Client: A phenylalanine stands out as the only aromatic residue at the binding site of my target, a DUF3558 domain-containing protein from Mycobacteriaceae.

The target sequence is: MVRRFALTAVAALAAVPSLAFSPTSSAEPADPTFRPCDWVTVAEASDILGKPVSPTPSDDQVGSNDPQCFYAVTGDNTGLGISSELLLPGASAVDANTRLANAAAAPGAEAVNGLGLDAVCVYEPNVTPPSTTIVVLLDGGRVFRSTAAYEFCDTVERFARTAITRLPA

My starting minibinder, 73 residues long, is: DKDEEFRRSFYRLKDRVEEYLDIYEAEGPEAASDLLKEIEKEFEALMGDPELAEDAVRQLAMLQHRVITERIV

Backbone model:
């Protein structure tokens, strides 16, 4: 019976050094920088909001568990805009399923169909400024989240549907 | 100086936002509600300054945005 071990038997005799050979990641590792302002283009965000925007990223740092971009409305210093946020495992003690459940339990929560594994939109008219947040459960313990002041669920849903197609693997 | 005054106000407000988020997480929204009201007033006061540079307004908006998003946990 010829096994795969016939090929890996050479590895068993000398392969241990080859496996240790893998730590050549001592070469400058690929910078896994997220580009959260690339998931939705400025033109797309502007079209969704109906207003010109300028992106303000969080720092694109290696190892970030919560990369985000804020698309600020320009030309009117009201502080309006829409956010793009990817919450990775380890972003907080709250896991992705719990985040979705908390959003679903919030007053004004609405289920959103056909987006990620599951999604909920929460309109908060009684906060200042009145705002709306969508929470999208993704595979791998991730959540995509978007919030916009003075907006409604249709706006953040459009934003999330655009962004989801471009998130890093 | 206007830039220095803004910087002080911004970092004071940022510290208050961090305190609010800590209380909210540890004790819930009711316990944090008075601080939230103070924070909201301070955001309105700073953002209402017509002489703020556009970049300063964006920094305030991003900080305010944290307060909004962390309430849905």
């Amino acid at each position: 019976m010829v096994r795969r071990f016939a090929l890996t038997a050479v590895a068993a005799l000398a392969a241990v050094p080859s496996l240790a050979f893998s730590p050549t990641s001592s070469a400058e590792p690929a910078d896994p920088t997220f580009r959260p302002c690339d998931w939705v283009t400025v033109a797309e965000a502007s079209d969704i909001l109906g207003k010109p925007v300028s992106p303000t990223p969080s720092d694109d740092q290696v190892g970030s568990n919560d990369p985000q971009c804020f698309y600020a409305v320009t030309g009117d210093n009201t502080g309006l805009g829409i956010s793009s946020e990817l919450l990775l495992p380890g972003a907080s003690a709250v896991d992705a399923n719990t985040r979705l459940a908390n959003a679903a339990a919030a007053p004004g929560a609405e289920a959103v169909n056909g987006l990620g594994l599951d999604a909920v939109c929460v309109y908060e008219p009684n906060v200042t400024p009145p705002s709306t947040t969508i929470v999208v459960l993704l595979d791998g313990g991730r959540v995509f989240r978007s919030t916009a002041a003075y907006e409604f669920c249709d706006t953040v849903e459009r934003f999330a549907r655009t962004a989801i197609t471009r998130l890093p693997a | 100086d206007k830039d220095e005054e803004f910087r002080r106000s911004f970092y004071r407000l940022k510290d208050r936002v961090e305190e609010y988020l800590d209380i909210y997480e540890a004790e819930g929204p009711e316990a944090a509600s008075d601080l939230l009201k103070e924070i909201e007033k301070e955001f309105e006061a700073l953002m209402g300054d017509p002489e703020l540079a556009e970049d300063a307004v964006r920094q305030l908006a991003m900080l305010q945005h944290r307060v909004i998003t962390e309430r849905i946990v």

How do they meet?

Consultant: Mainly through binder helix 3. Its A61, M62 and H65 surround that phenylalanine, the target's F70, while its I72 rests against target A103, V122, E124 and T133. All structures and outcomes here are model predictions, untested by experiment. Each variant adds binder substitutions to the parent, meaning the best design so far.

Client: If we make E40D and E70D, do we lose affinity?

Consultant: No, predicted affinity is kept. On helix 2, the shorter D40 still reaches target T128. On helix 3, D70 turns a glancing contact with target R145 into a salt bridge, but binder I68 loses target T147. The parent stays.

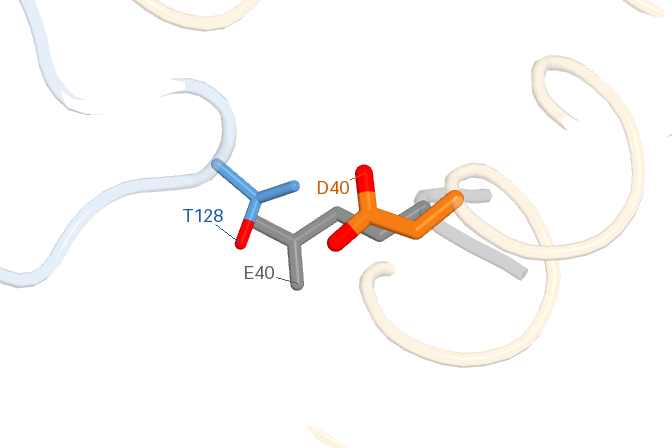
E40D beside target T128, with the old side chain gray, the new one orange and target residues blue. In every panel, a dashed line is a polar contact in that particular model; the text counts only contacts that most of the models share.

Client: How does the E40Y, R71Y variant stack up against the parent?

Consultant: Roughly level in predicted binding, so it is not adopted. Y71 adds target E124 to the arginine's contact with V127, whereas Y40 only skims target T128. Hydrogen bonds appear elsewhere as some packing disappears, and the changes may cancel.

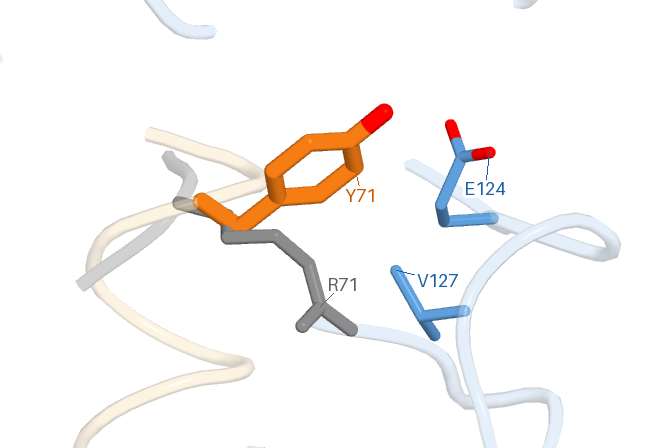
R71Y with target E124 and V127.

Client: Following E54N and V73A, how does binding compare?

Consultant: It is predicted to be comparable, and the parent stands. N54 gives up faint contact with target T74 and G75. At the binder's C-terminus, the backbone hydrogen bond moves from target N102 to R99, an interaction that needs no particular side chain.

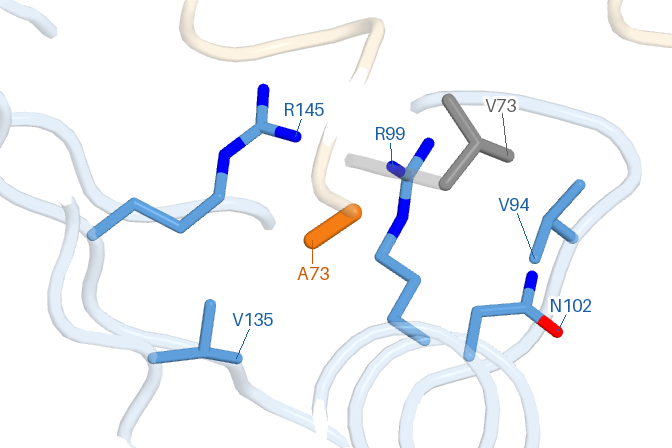
V73A among target V94, R99, N102, V135 and R145.

Client: Do A61G and R66K reduce affinity?

Consultant: No, they raise predicted affinity, and both carry forward. Losing the methyl at 61 leaves only light contact with target F70 and G79, while binder H65 gains a hydrogen bond to the backbone of target T147. Perhaps glycine lets the helix settle closer. Neither residue at 66 makes a lasting contact, but the pair's effects cannot be separated.

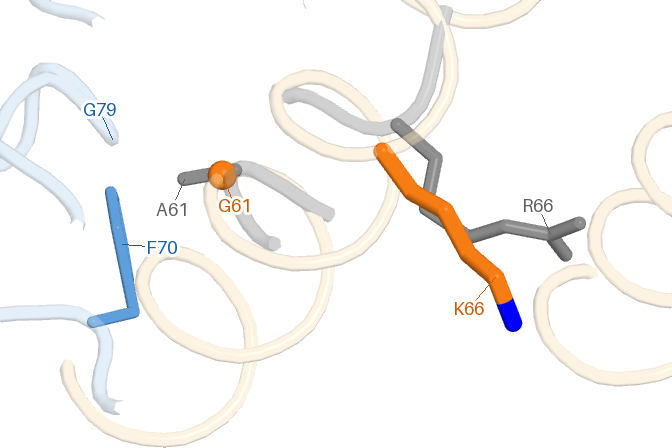
A61G and R66K, with target F70 and G79.

Client: Do R58E and I72M improve recognition?

Consultant: No, predicted recognition worsens, so both are dropped. On helix 3, the arginine lies against target A72, which glutamate hardly reaches. M72 trades target E124 for A103, and binder V73 loses target R145. A flexible methionine may fill this patch less snugly than branched isoleucine, though either substitution could be responsible.

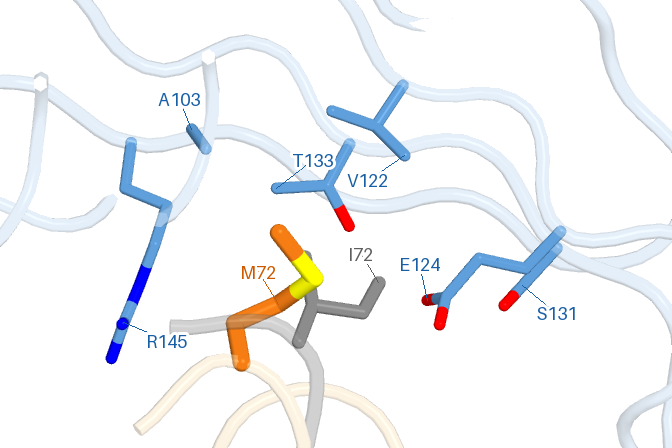
I72M among target A103, V122, E124, S131, T133 and R145.

Client: If we make G61W and I72L, do we lose affinity?

Consultant: Yes, predicted affinity falls, and we keep the parent. W61 covers target F70, G79 and A149, but binder H65 loses both F70 and its hydrogen bond to target T147. L72 no longer reaches target V122. The bulky indole plausibly displaces the histidine, and leucine's different branching may add to the cost.

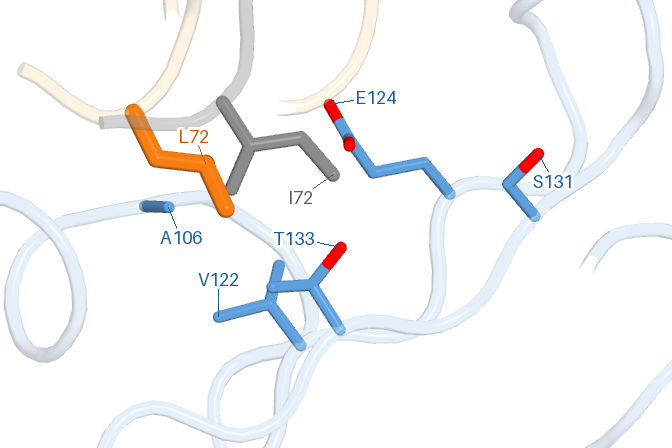
I72L among target A106, V122, E124, S131 and T133.

Client: How does the K14N, V57L variant stack up?

Consultant: Behind the parent in predicted binding, and it is set aside. In the parent, K14 on helix 1 has no regular target partner, and V57 on helix 3 sits against target N77. The variant cannot be placed reliably, so contacts offer no explanation.

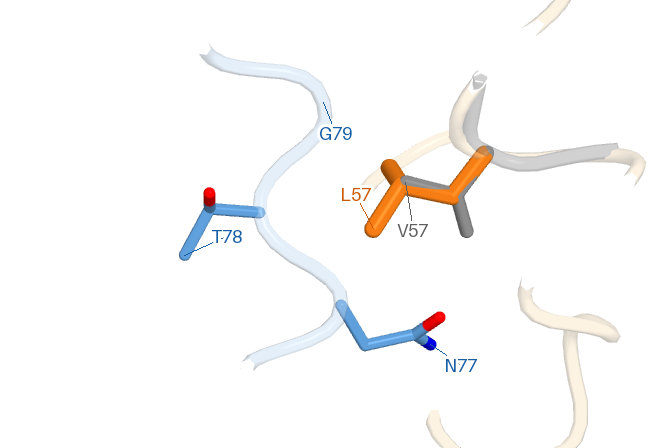
V57L laid onto the earlier design's pose, near target N77, T78 and G79.

Client: Following L52F and E54K, how does binding compare?

Consultant: It is predicted to be far worse, so neither is kept. The parent's loop residue L52 grazes target N77, and its E54 hydrogen-bonds to the backbone of target G75. An aromatic ring or a reversed charge might disturb that edge, but the variant's placement is too uncertain to tell.

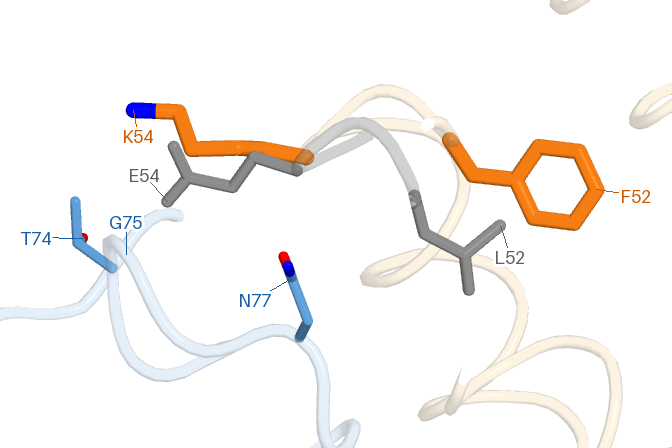
E54K and L52F near target T74, G75 and N77.

Client: Do E44A and L52I reduce affinity?

Consultant: No, they leave predicted affinity about as it is, and the parent remains. Position 44 on helix 2 has no persistent contact either way, and I52 brushes target N77 just as leucine does.

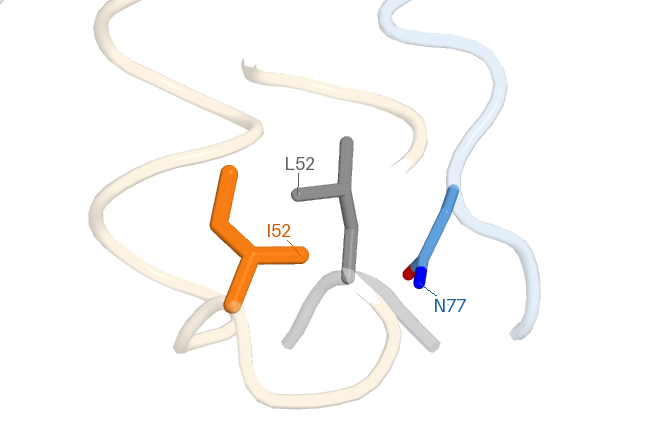
L52I beside target N77.

Client: Do E40T and R58V improve recognition?

Consultant: Yes, predicted recognition improves, making this the new parent. T40 firms up a marginal contact with target T128. V58 keeps target A72 and adds F70. A compact hydrophobic side chain probably suits that nonpolar surface better than a long charged one, although the credit belongs to the pair.

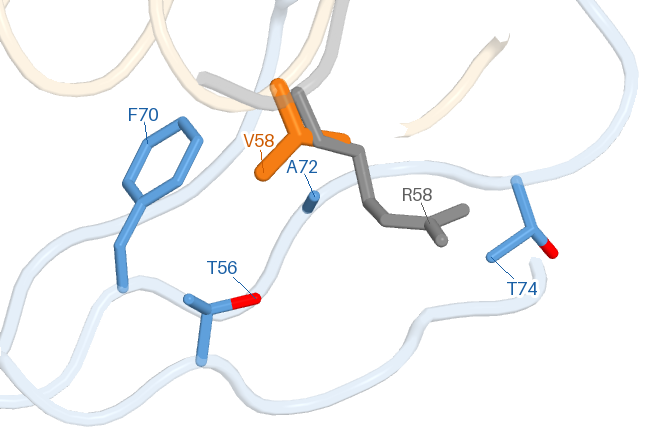
R58V with target T56, F70, A72 and T74.

Client: If we make M47Y and V73Y, do we lose affinity?

Consultant: Yes, predicted affinity falls, and both are discarded. Y47 on helix 2 adds target T78 to G79. Y73 spreads well beyond the valine's partners, target R99 and R145, reaching A106 and V135 among others and hydrogen-bonding to E124. But the binder shifts, and its E54 and V57 lose their hold on target G75 and T78, respectively. Accommodating the rings may cost more than their contacts repay.

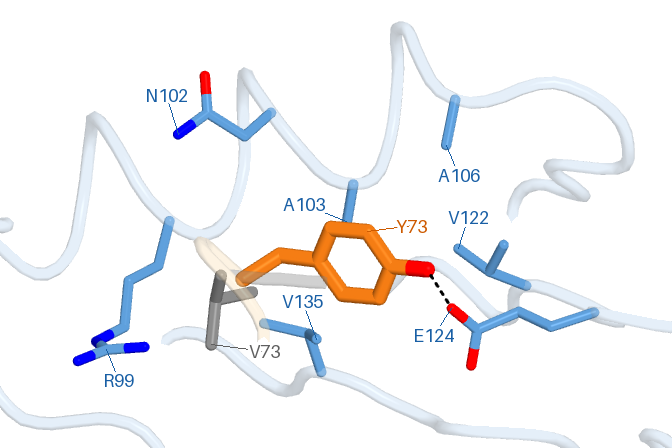
V73Y among target R99, N102, A103, A106, V122, E124 and V135.

Client: How does the M47T, T69H variant stack up?

Consultant: Far behind in predicted binding, so the parent holds. There, M47 touches target G79, while T69 rests on target T147 and hydrogen-bonds through its backbone to R145. Histidine could be too large against those strands, or threonine too short at 47. With no dependable placement for the variant, both are guesses.

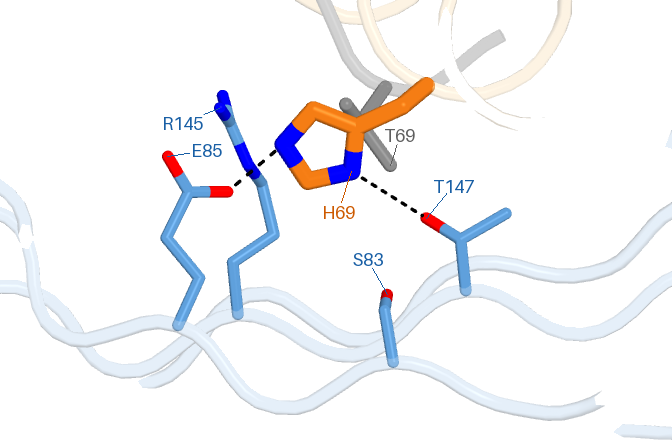
T69H near target S83, E85, R145 and T147.

Client: Following M62I and R71L, how does binding compare?

Consultant: It is predicted to be comparable, and the parent is unchanged. I62 preserves the methionine's contacts with target T56 and F70. L71 keeps target V127 but forfeits the salt bridge to E124, and the binder shifts. That bridge seems dispensable here.

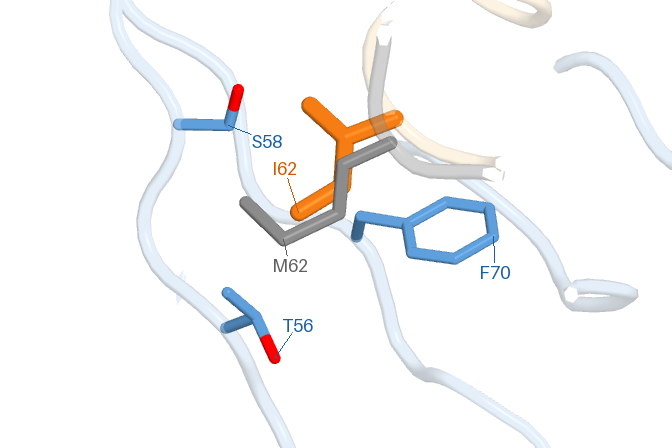
M62I with target T56, S58 and F70, the old binder laid onto the new pose.

Client: Do E70D and V73G reduce affinity?

Consultant: No, they raise predicted affinity greatly, and both join the parent. D70 keeps the salt bridge to target R145 and escapes the repulsion from target D66, though it remains near E85. Binder K66 now pairs with target D66. G73 replaces side-chain packing with backbone hydrogen bonds to target R99 and R145.

Client: Which substitution matters more?

Consultant: Possibly V73G, since glycine may let the terminus nestle between the arginines, and the earlier variant containing E70D is predicted to bind no better than its parent. But the background differs, and neither appears alone.

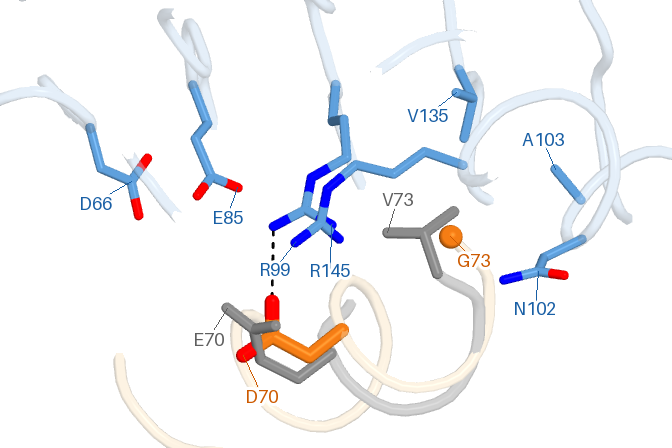
V73G and E70D among target D66, E85, R99, N102, A103, V135 and R145.

Client: Do M62Q and I72V improve recognition?

Consultant: No, predicted recognition is essentially unaffected, so we keep the parent. Q62 stays against target F70 and swaps packing for a backbone hydrogen bond at target T56. V72 loses target E124 but retains A103, V122 and T133. Like isoleucine, valine branches close to the backbone, which may preserve the fit.

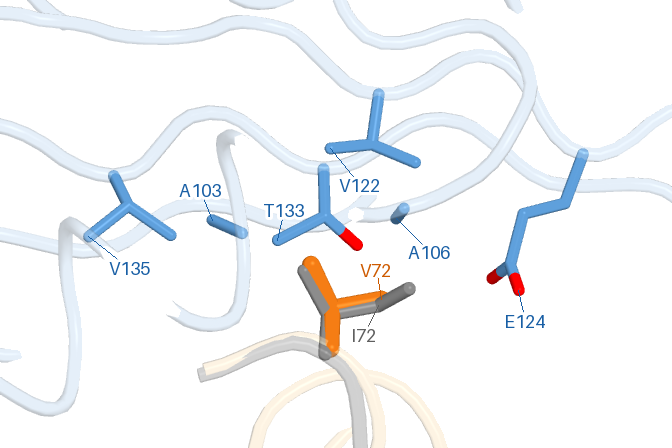
I72V among target A103, A106, V122, E124, T133 and V135.

Client: If we make E54K and T69S, do we lose affinity?

Consultant: No, predicted affinity is kept, and so is the parent. Position 54 touches the target loop around N77 only lightly, before and after. S69 retains the threonine's hydrogen bond to target T147 and its contact with R145, so a small hydroxyl side chain seems sufficient. Tolerance of E54K here casts suspicion on L52F in their earlier pairing, although the parent has changed.

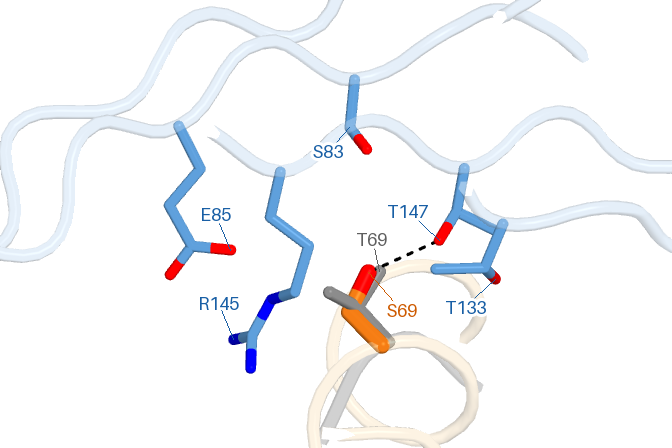
T69S among target S83, E85, T133, R145 and T147.

Client: Which design comes out best overall?

Consultant: The one carrying E40T, R58V, A61G, R66K, E70D and V73G, which is predicted to bind far better than the start, with a confidently modelled interface.

Its sequence is: DKDEEFRRSFYRLKDRVEEYLDIYEAEGPEAASDLLKEITKEFEALMGDPELAEDAVVQLGMLQHKVITDRIG

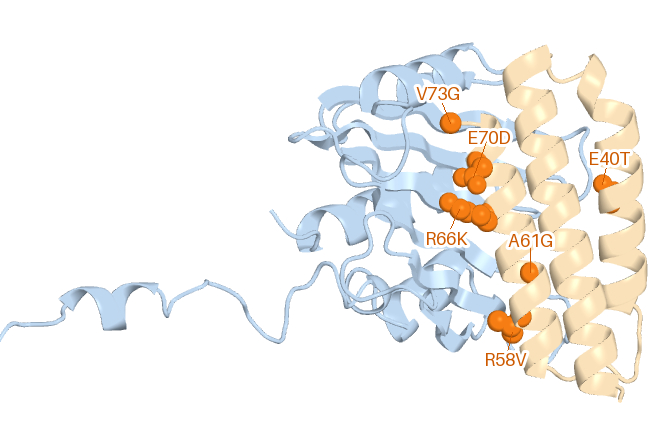
The whole final complex, target pale blue and binder pale orange, with side chains that differ from the start as orange spheres.

Client: So what does this target want from a binder?

Consultant: The predictions favor a helix lying close against its strands. Around target F70, that means a compact hydrophobic residue at binder position 58, glycine at 61, methionine, isoleucine or glutamine at 62, and room for H65. Binder V57 and T40 meet the flanking loops, while Q64 and I68 cover target P129.

Farther along, they favor threonine or serine at 69 for target T147, and isoleucine or valine at 72 for target A103, V122 and T133. Binder K66 complements target D66 and E85, binder D70 pairs with target R145, and a terminal glycine offers its backbone to target R99 and R145.

They disfavor variants with bulky rings at 52, 61, 69 or 73, as well as those with glutamate at 58, leucine at 57, or methionine or leucine at 72. Each comes with a second substitution, so these warnings are provisional.